# An antibody Fv against a bacterial HD-GYP domain-containing protein

Target sequence: MALGDVYDALISRRVYKPPFSHRRAVEIIQEGRGGHFDPQVVDAFIACQEDLRQIALAHANHQDELEALEQTDDRRLTYSR

Starting heavy chain (HC) and light chain (LC), each numbered sequentially: VH: EVQLVESGAEVKKPGASVKVSCKASGYTFTDYDMHWVRQAPGQRLEWMGWINPKNGNTKYSQKFQDRVTITRDTSASTAYMELSSLRSEDTAIYYCARPILDPNDPAFLYRLYVFLYWGQGTLVTVSS VL: QSALTQPASVSGSPGQSITISCTGTSSDIGDDYLVSWFQQHPGKAPKLMLYDDDERPSGVSSRFSGSKSGNTASLTISGLQAEDEADYYCSSKALGRGAVFGGGTKLTVL

In silico complex, binder last:
């Protein structure tokens, strides 16, 4: 499964669960680096993560998806829901 | 039926090493990560690390990374945990544990630490 | 590693409901981090009772339920039975470093 598809699934609203923040989705993908994902593929994802976040923002359909995509680093976690 | 069967209890002296095995059955061994979790007497559970048995790659808890080595033998469907430079505070029950995982679901990554199946535990006693 | 805080003990009578809390920081719990609950009888391996805050694995009684509000997760056991007497641990992922467990709660059924 492509990392872009994994990222989209993580930041998308689910029927019974809120979406993960951008920061958390990136963290989950990084934890798979070298274990479940090729390191080079993860490094390419990390290098273009802002582009992916902007594409997701343009297609977000719910307020909680928009708010999750705005959480990009740990210094902002006091705004978590 | 999924089963994780660990090797028998060990008694070790300080400074020695111990290697605990965990034989898996009832599923495709290489499809699921294997974790090691320990519990000292009267204390909380403590995660030590995991191995991806497909490629042998590992991740270790920062506390143990200098002393723990997790390996596997895919032909035997067996994972191993070796802890070196043993101290008395390493006296604990050592468990292998398998995540609930659905490998085809993107959610498997955030369920990596959802431990559905456990070995019976291996008591390791470190005494002088 | 971050600590998840649980009460040391709780008790209840057969047939009653009890709730066990698990409190962390927003980096341990909250919307981004999902909580699991484990039951452990003396001398036995832990058993997964809940994951993803409120999901039951196959074979776990619906008497066990979970919720989460802010940085506190809760395990509720309704219709309390003698066999529910055990230690209960919450767990979560801590700061991208693997699993962290609470200190445990001893449930006594009187």
């Amino acid at each position: 499964m492509a990392l872009g598809d994994v990222y989209d699934a993580l930041i998308s609203r689910r029927v019974y669960k809120p979406p993960f923040s951008h920061r958390r989705a990136v963290e989950i993908i990084q934890e798979g680096r070298g274990g479940h994902f090729d390191p080079q593929v993860v490094d390419a994802f990390i290098a273009c993560q802002e582009d992916l976040r902007q594409i997701a923002l343009a297609h977000a359909n719910h307020q909680d998806e928009l708010e999750a995509l705005e959480q990009t680093d740990d210094r902002r976690l006091t705004y978590s829901r | 039926e999924v089963q994780l069967v660990e090797s028998g209890a060990e008694v070790k002296k300080p400074g020695a090493s111990v290697k605990v095995s965990c034989k898996a059955s009832g599923y495709t061994f290489t499809d699921y990560d294997m974790h090691w979790v320990r519990q000292a007497p009267g204390q909380r559970l403590e995660w030590m690390g995991w191995i991806n048995p497909k490629n042998g790659n590992t991740k270790y808890s920062q506390k143990f990374q200098d002393r723990v080595t997790i390996t596997r033998d895919t032909s035997a469907s067996t994972a191993y945990m070796e802890l070196s430079s043993l101290r008395s505070e390493d006296t604990a029950i050592y468990y292998c544990a398998r995540p609930i995982l659905d490998p085809n679901d993107p959610a498997f990554l955030y369920r990596l630490y959802v431990f559905l199946y456990w070995g019976q535990g291996t008591l390791v006693t470190v005494s002088s | 590693q971050s600590a998840l805080t649980q009460p040391a003990s709780v008790s209840g009578s057969p047939g009653q409901s009890i709730t066990i809390s698990c409190t962390g920081t927003s980096s341990d719990i909250g919307d981004d981090y999902l909580v699991s609950w484990f039951q452990q009888h003396p001398g036995k391996a832990p058993k997964l009772m809940l994951y993803d805050d409120d999901e039951r694995p196959s074979g776990v009684s619906s008497r066990f339920s979970g919720s989460k509000s802010g940085n506190t997760a809760s395990l509720t056991i309704s219709g309390l039975q003698a066999e529910d007497e055990a230690d209960y641990y919450c767990s979560s992922k801590a700061l991208g470093r693997g699993a962290v467990f609470g200190g445990g709660t001893k449930l006594t059924v009187l």

All structures and effects on binding described here come from computer prediction, not from laboratory measurement.

## CDR-L3 and CDR-H3

LC Leu95, in CDR-L3, only grazes target Glu27. What does the larger ring of LC Leu95→Phe do?

Result: Predicted binding stays about the same, and the starting design remains the running best. The ring rests against Glu27, while HC Leu112 loses touch with target His36. A greasy ring probably gains little from a charged surface residue.

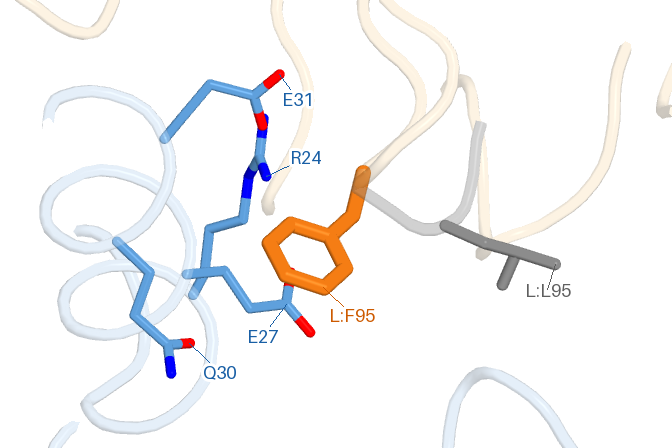
LC Leu95→Phe near target Arg24, Glu27, Gln30 and Glu31, with the old side chain gray, the new one orange and target residues blue. The close-ups each come from a single predicted structure, whose polar contacts are dashed; the text counts only contacts that most of the models share.

HC Tyr110, in CDR-H3, lies against target Leu10 and Phe20. How does HC Tyr110→Lys fare?

Result: This candidate is predicted to weaken binding greatly and is dropped. The model cannot place it reliably, but a flexible, charged side chain seems a poor substitute for a ring on this hydrophobic patch.

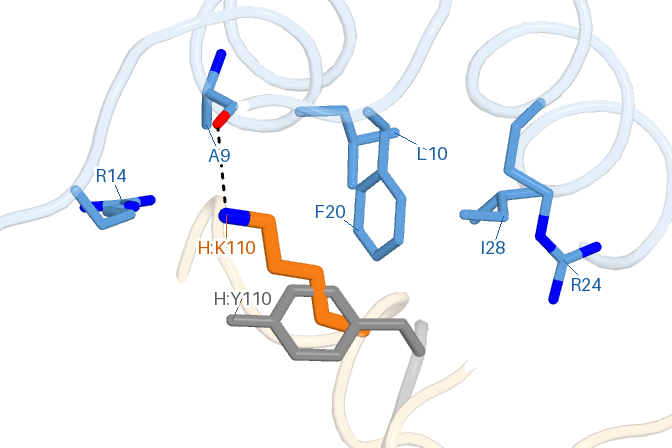
HC Tyr110→Lys with target Leu10, Arg14, Phe20 and Ile28.

## CDR-H2 and the LC loops

HC Asn55 hydrogen-bonds to the backbone of target Gly35. LC Tyr33 hydrogen-bonds to target Arg23 and Glu27 and leans on Arg24. What follows from HC Asn55→Gly together with LC Tyr33→Lys?

Result: Little difference in binding is predicted, so neither change is kept. Those hydrogen bonds vanish, and LC Lys33 lies against Arg24 despite their like charges. LC Glu55 also loses its salt bridge to target Lys17. New packing by HC Asn52, Asn57 and Ala107 may offset the losses.

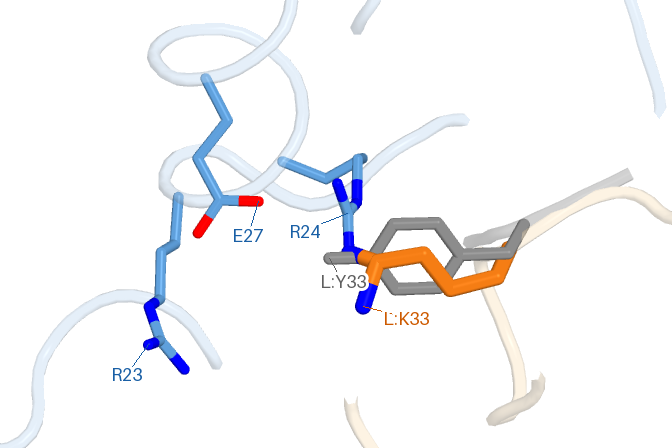
LC Tyr33→Lys beside target Arg23, Arg24 and Glu27.

In CDR-L1, LC Ser26 brushes target Leu77 and Ser80. LC Asp32 hydrogen-bonds to the side chain and backbone of target Ser21, and meets Arg24 through packing and a backbone hydrogen bond. What happens with LC Ser26→Tyr and LC Asp32→Tyr?

Result: The pair is predicted to weaken binding and is set aside. No dependable structure emerges. Losing an acid beside the target's arginines is a plausible cause, though either change could be responsible.

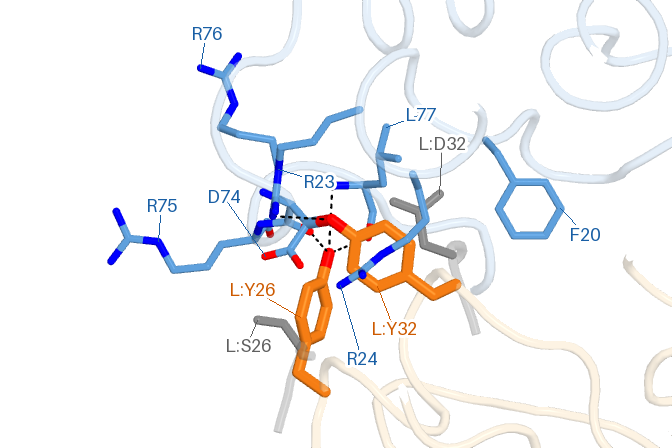
LC Asp32→Tyr and LC Ser26→Tyr with target Phe20, Arg23, Arg24 and Leu77.

HC Asn57 sits against target Gly34 and hydrogen-bonds to its backbone, while LC Gly96 hardly reaches target Glu27. What comes of HC Asn57→Ile with LC Gly96→Trp?

Result: A large weakening of binding is predicted, and the running best stands. The arrangement of the complex is uncertain. Isoleucine's side chain cannot hydrogen-bond, and tryptophan may crowd a loop that relies on glycine's flexibility, but this candidate cannot separate the two effects.

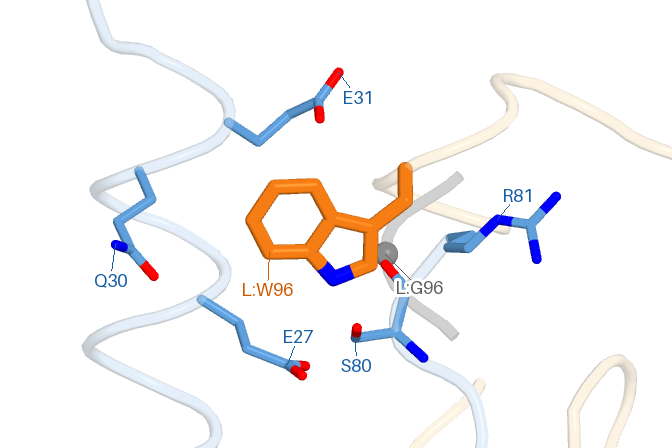
LC Gly96→Trp near target Glu27, Gln30 and Glu31.

## CDR-H3 and CDR-L2

Methionine is hydrophobic, like the target Leu10 and Phe20 that HC Tyr110 covers. What is the effect of HC Tyr110→Met?

Result: This change is predicted to weaken binding and is discarded. Its contacts cannot be read with confidence. Hydrophobic character alone appears insufficient here.

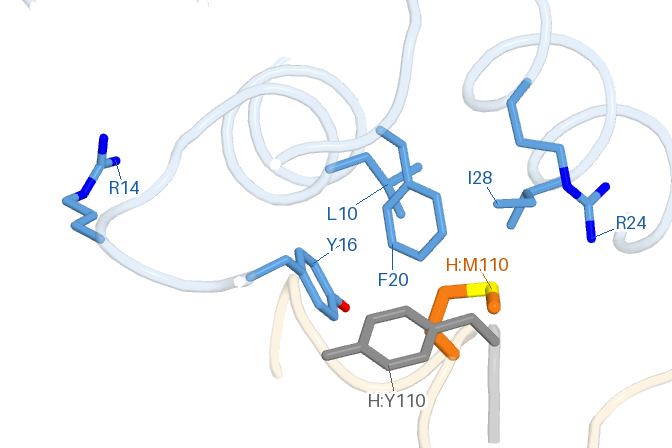
HC Tyr110→Met among target Leu10, Arg14, Phe20 and Ile28.

HC Asn104 has no lasting contact with the target. LC Asp52, in CDR-L2, has a backbone hydrogen bond with target Lys17. How do HC Asn104→Leu and LC Asp52→Phe fare together?

Result: They are predicted to weaken binding sharply, and neither is retained. The model settles on no clear placement. Removing an acid near Lys17 could be costly, as could disturbing the shape of CDR-H3.

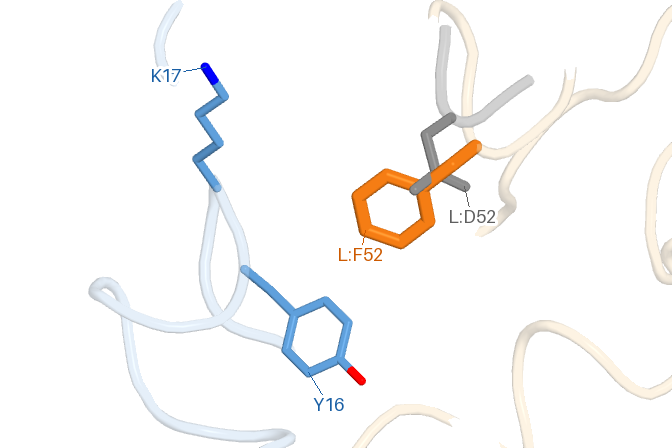
LC Asp52→Phe next to target Tyr16 and Lys17.

HC Leu112 rests on target His36. What does HC Leu112→Phe do at this spot?

Result: Binding is predicted to be essentially unchanged, so leucine stays. The new ring finds no stable contact, and HC Asp33 and Trp50 stop packing against His36. HC Pro106 shifts from target Ala9 toward Val6 and Phe37, and HC Asn55 gains a hydrogen bond to the target Gly34 backbone. The interface seems to rearrange without net gain.

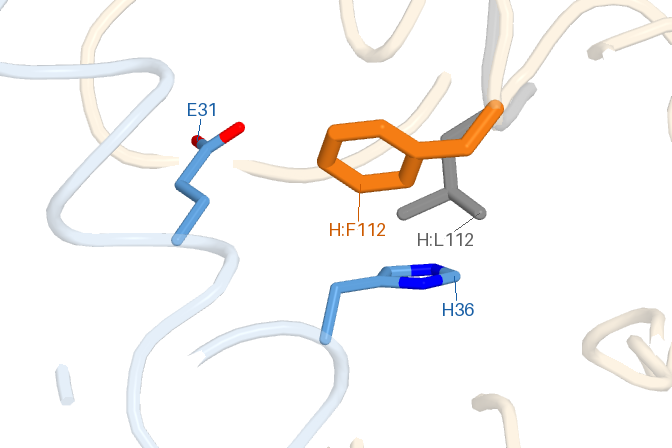
HC Leu112→Phe with target Glu31 and His36.

## CDR-L1 and HC position 110

LC Asp32 engages target Ser21 and Arg24. Asparagine has nearly the same shape but no charge, so how does LC Asp32→Asn compare?

Result: The amide is predicted to weaken binding and is not adopted. Although the structure is unreliable, so small a substitution suggests that negative charge matters near target Arg23 and Arg24.

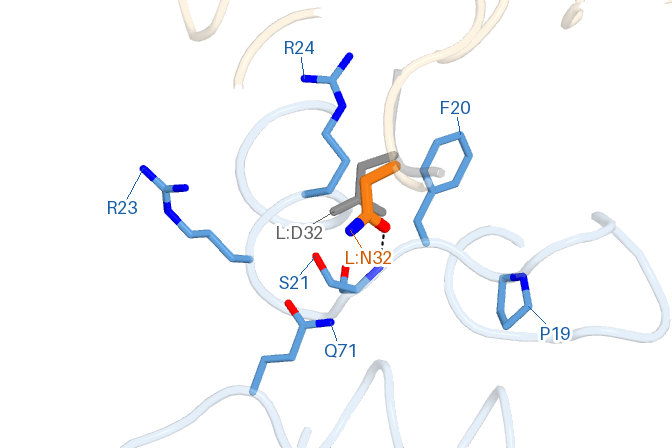
LC Asp32→Asn near target Ser21, Arg23 and Arg24.

LC Tyr33 lies on target Arg24 and hydrogen-bonds to Arg23 and Glu27. What happens with LC Tyr33→Leu alone?

Result: Weaker binding is predicted, so tyrosine stays. There is no trustworthy structure to inspect. Lysine is tolerated here alongside HC Asn55→Gly, so those particular hydrogen bonds may be dispensable. This charged surface may simply prefer a long side chain with a polar tip.

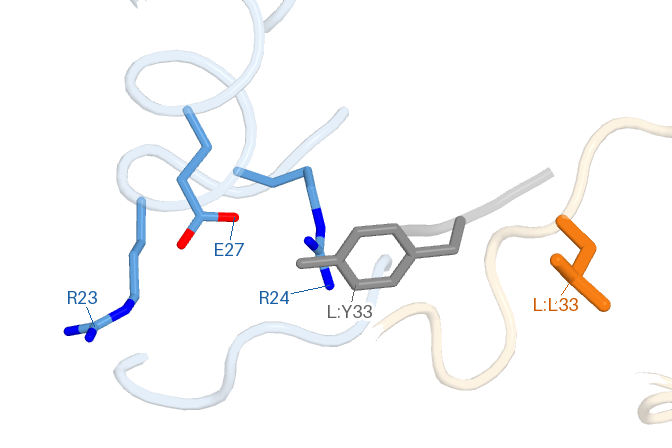
LC Tyr33→Leu beside target Arg23, Arg24 and Glu27.

Valine offers a compact, branched alternative to the ring that HC Tyr110 sets against target Leu10 and Phe20. How does HC Tyr110→Val perform?

Result: It is predicted to weaken binding, leaving the running best as it is. Its position on the target is unresolved, but valine probably cannot reproduce tyrosine's reach and shape.

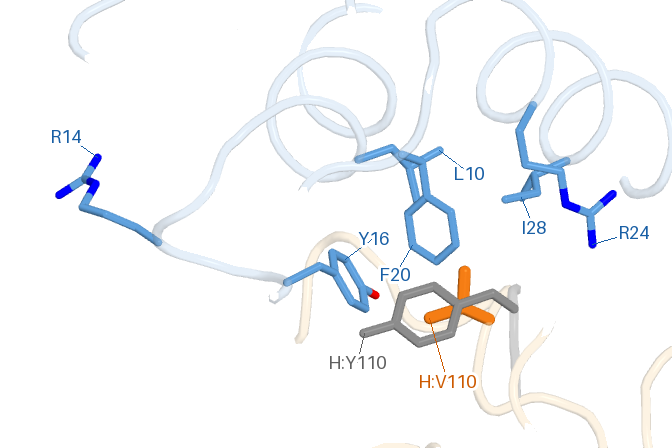
HC Tyr110→Val with target Leu10, Arg14, Phe20 and Ile28.

LC Asp32 hydrogen-bonds to target Ser21 and contacts Arg24. What if the acid is lengthened by one carbon, with LC Asp32→Glu?

Result: This change is predicted to strengthen binding, and the candidate becomes the running best. Glutamate keeps the contacts with Ser21 and Arg24 and adds a salt bridge to target Arg23. Given the outcomes with asparagine and tyrosine, the likely lesson is that the position needs negative charge and benefits from extra reach.

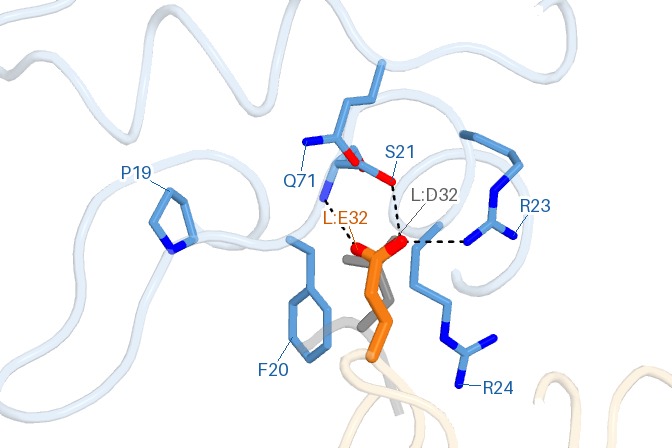
LC Asp32→Glu near target Ser21, Arg23 and Arg24.

In the new running best, HC Tyr110 touches target Leu10, Arg14 and Phe20. What follows from HC Tyr110→Phe, which removes only the hydroxyl?

Result: The prediction is a severe weakening of binding, so the change is rejected. No convincing complex is modelled. The hydroxyl evidently matters to the prediction, yet tyrosine shows no hydrogen bond to the target, so the contacts do not explain why.

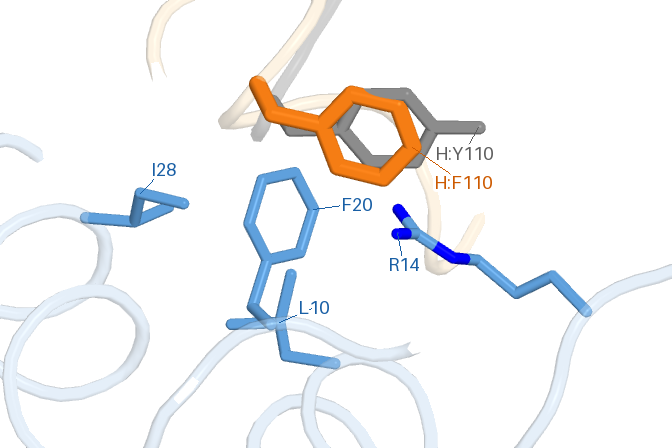
HC Tyr110→Phe among target Leu10, Arg14, Phe20 and Ile28.

LC Leu34 only skims target Arg14 and Phe20. What does LC Leu34→Tyr do?

Result: Tyrosine is predicted to strengthen binding and joins LC Glu32 in the running best. It packs against target Lys17 and Phe20 and hydrogen-bonds to Arg14. A longer, aromatic side chain with a polar end probably suits this mix of greasy and charged neighbors.

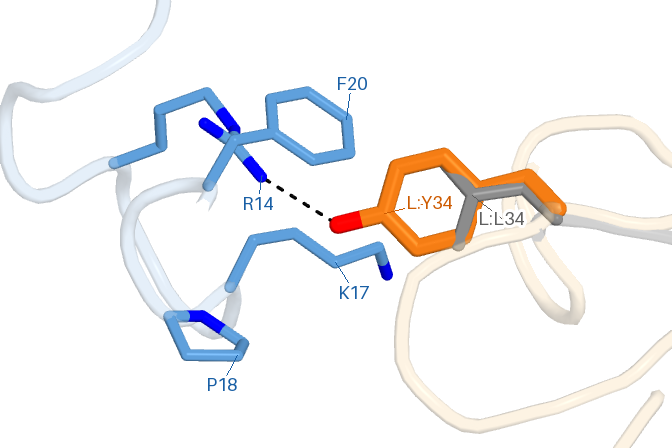
LC Leu34→Tyr with target Arg14, Lys17, Pro18 and Phe20.

## CDR-H3 and LC position 93

HC Leu116 makes no steady contact with the target. LC Lys93 packs against target Glu31 and forms a salt bridge with it, but also sits near the positive Arg24. What is the effect of HC Leu116→Gly with LC Lys93→Gln?

Result: Together they are predicted to strengthen binding, and both enter the running best. LC Gln93 only brushes Arg24 and Glu31, and HC Gly116 stays clear of the target. HC Lys59 now hydrogen-bonds to the Glu31 backbone, and HC Asn52 to target His36. Meanwhile, the hydrogen bonds from LC Tyr34 to target Arg14 and from LC Asp52 to Lys17 disappear, as does HC Tyr110's contact with Ile28. Relief of charge repulsion may help, as may added freedom in CDR-H3, but neither change can be credited alone.

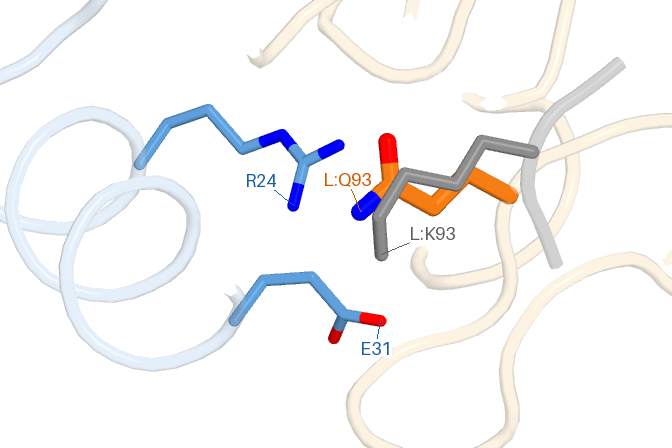
LC Lys93→Gln near target Arg24 and Glu31.

HC Leu109 now rests on target His36 and Phe37, and HC Tyr110 on target Phe20. How do HC Leu109→Val and HC Tyr110→Thr fare?

Result: This candidate is predicted to weaken binding greatly and is not kept. HC Thr110 still touches Phe20, and HC Val109 meets target Val6, Leu10, Ile28 and Phe37. However, His36 loses its contacts with HC position 109, Asp33 and Trp50. That loosened grip may be the cost, as may the loss of Tyr110, and their shares are unknown.

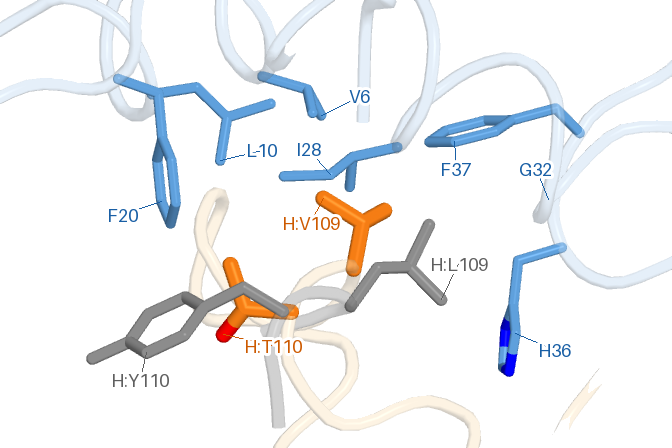
HC Leu109→Val and HC Tyr110→Thr with target Val6, Leu10, Phe20, Ile28, His36 and Phe37.

## What this target wants from a binder

The best design overall carries LC Asp32→Glu, LC Leu34→Tyr, LC Lys93→Gln and HC Leu116→Gly. It is predicted to bind far more strongly than the starting design, with moderate confidence in the modelled interface.

Final sequences: VH: EVQLVESGAEVKKPGASVKVSCKASGYTFTDYDMHWVRQAPGQRLEWMGWINPKNGNTKYSQKFQDRVTITRDTSASTAYMELSSLRSEDTAIYYCARPILDPNDPAFLYRLYVFGYWGQGTLVTVSS VL: QSALTQPASVSGSPGQSITISCTGTSSDIGDEYYVSWFQQHPGKAPKLMLYDDDERPSGVSSRFSGSKSGNTASLTISGLQAEDEADYYCSSQALGRGAVFGGGTKLTVL

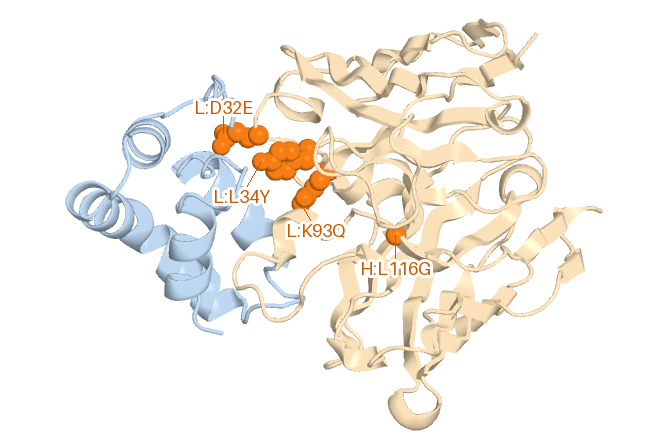
The whole final complex, with the target pale blue, the binder pale orange and side chains that differ from the start as orange spheres.

On the target's basic patches, the predictions favor acids: LC Glu32 by Ser21, Arg23 and Arg24, LC Asp52 and Glu55 by Lys17, and HC Asp105 by Arg14. Only position 32 is tested alone. Beside it, LC position 33 seems to want a long, polar-tipped residue such as tyrosine. Neutral LC Gln93 is favored near target Arg24, at least together with HC Gly116, and HC Lys59 and Tyr113 then engage target Glu31.

Against target Phe20, the predictions favor tyrosine at both LC position 34 and HC position 110, where no replacement tried is tolerated, even phenylalanine. Nearby, HC Pro106, Ala107 and Leu109 give hydrophobic cover to target Ala9, Leu10 and Phe37.

Around the target's Gly34 to His36 loop, the modelled interface uses HC asparagines 52, 55 and 57 for backbone hydrogen bonds, though Asn55 appears replaceable. HC Asp33 hydrogen-bonds to His36, while HC Trp50 and Phe108 supply aromatic packing.

The predictions argue against replacing HC Tyr110, neutralizing LC position 32 or putting leucine at LC position 33. They also give no general reward for bulk: the large rings they favor are those that reach a chemically suitable part of the target.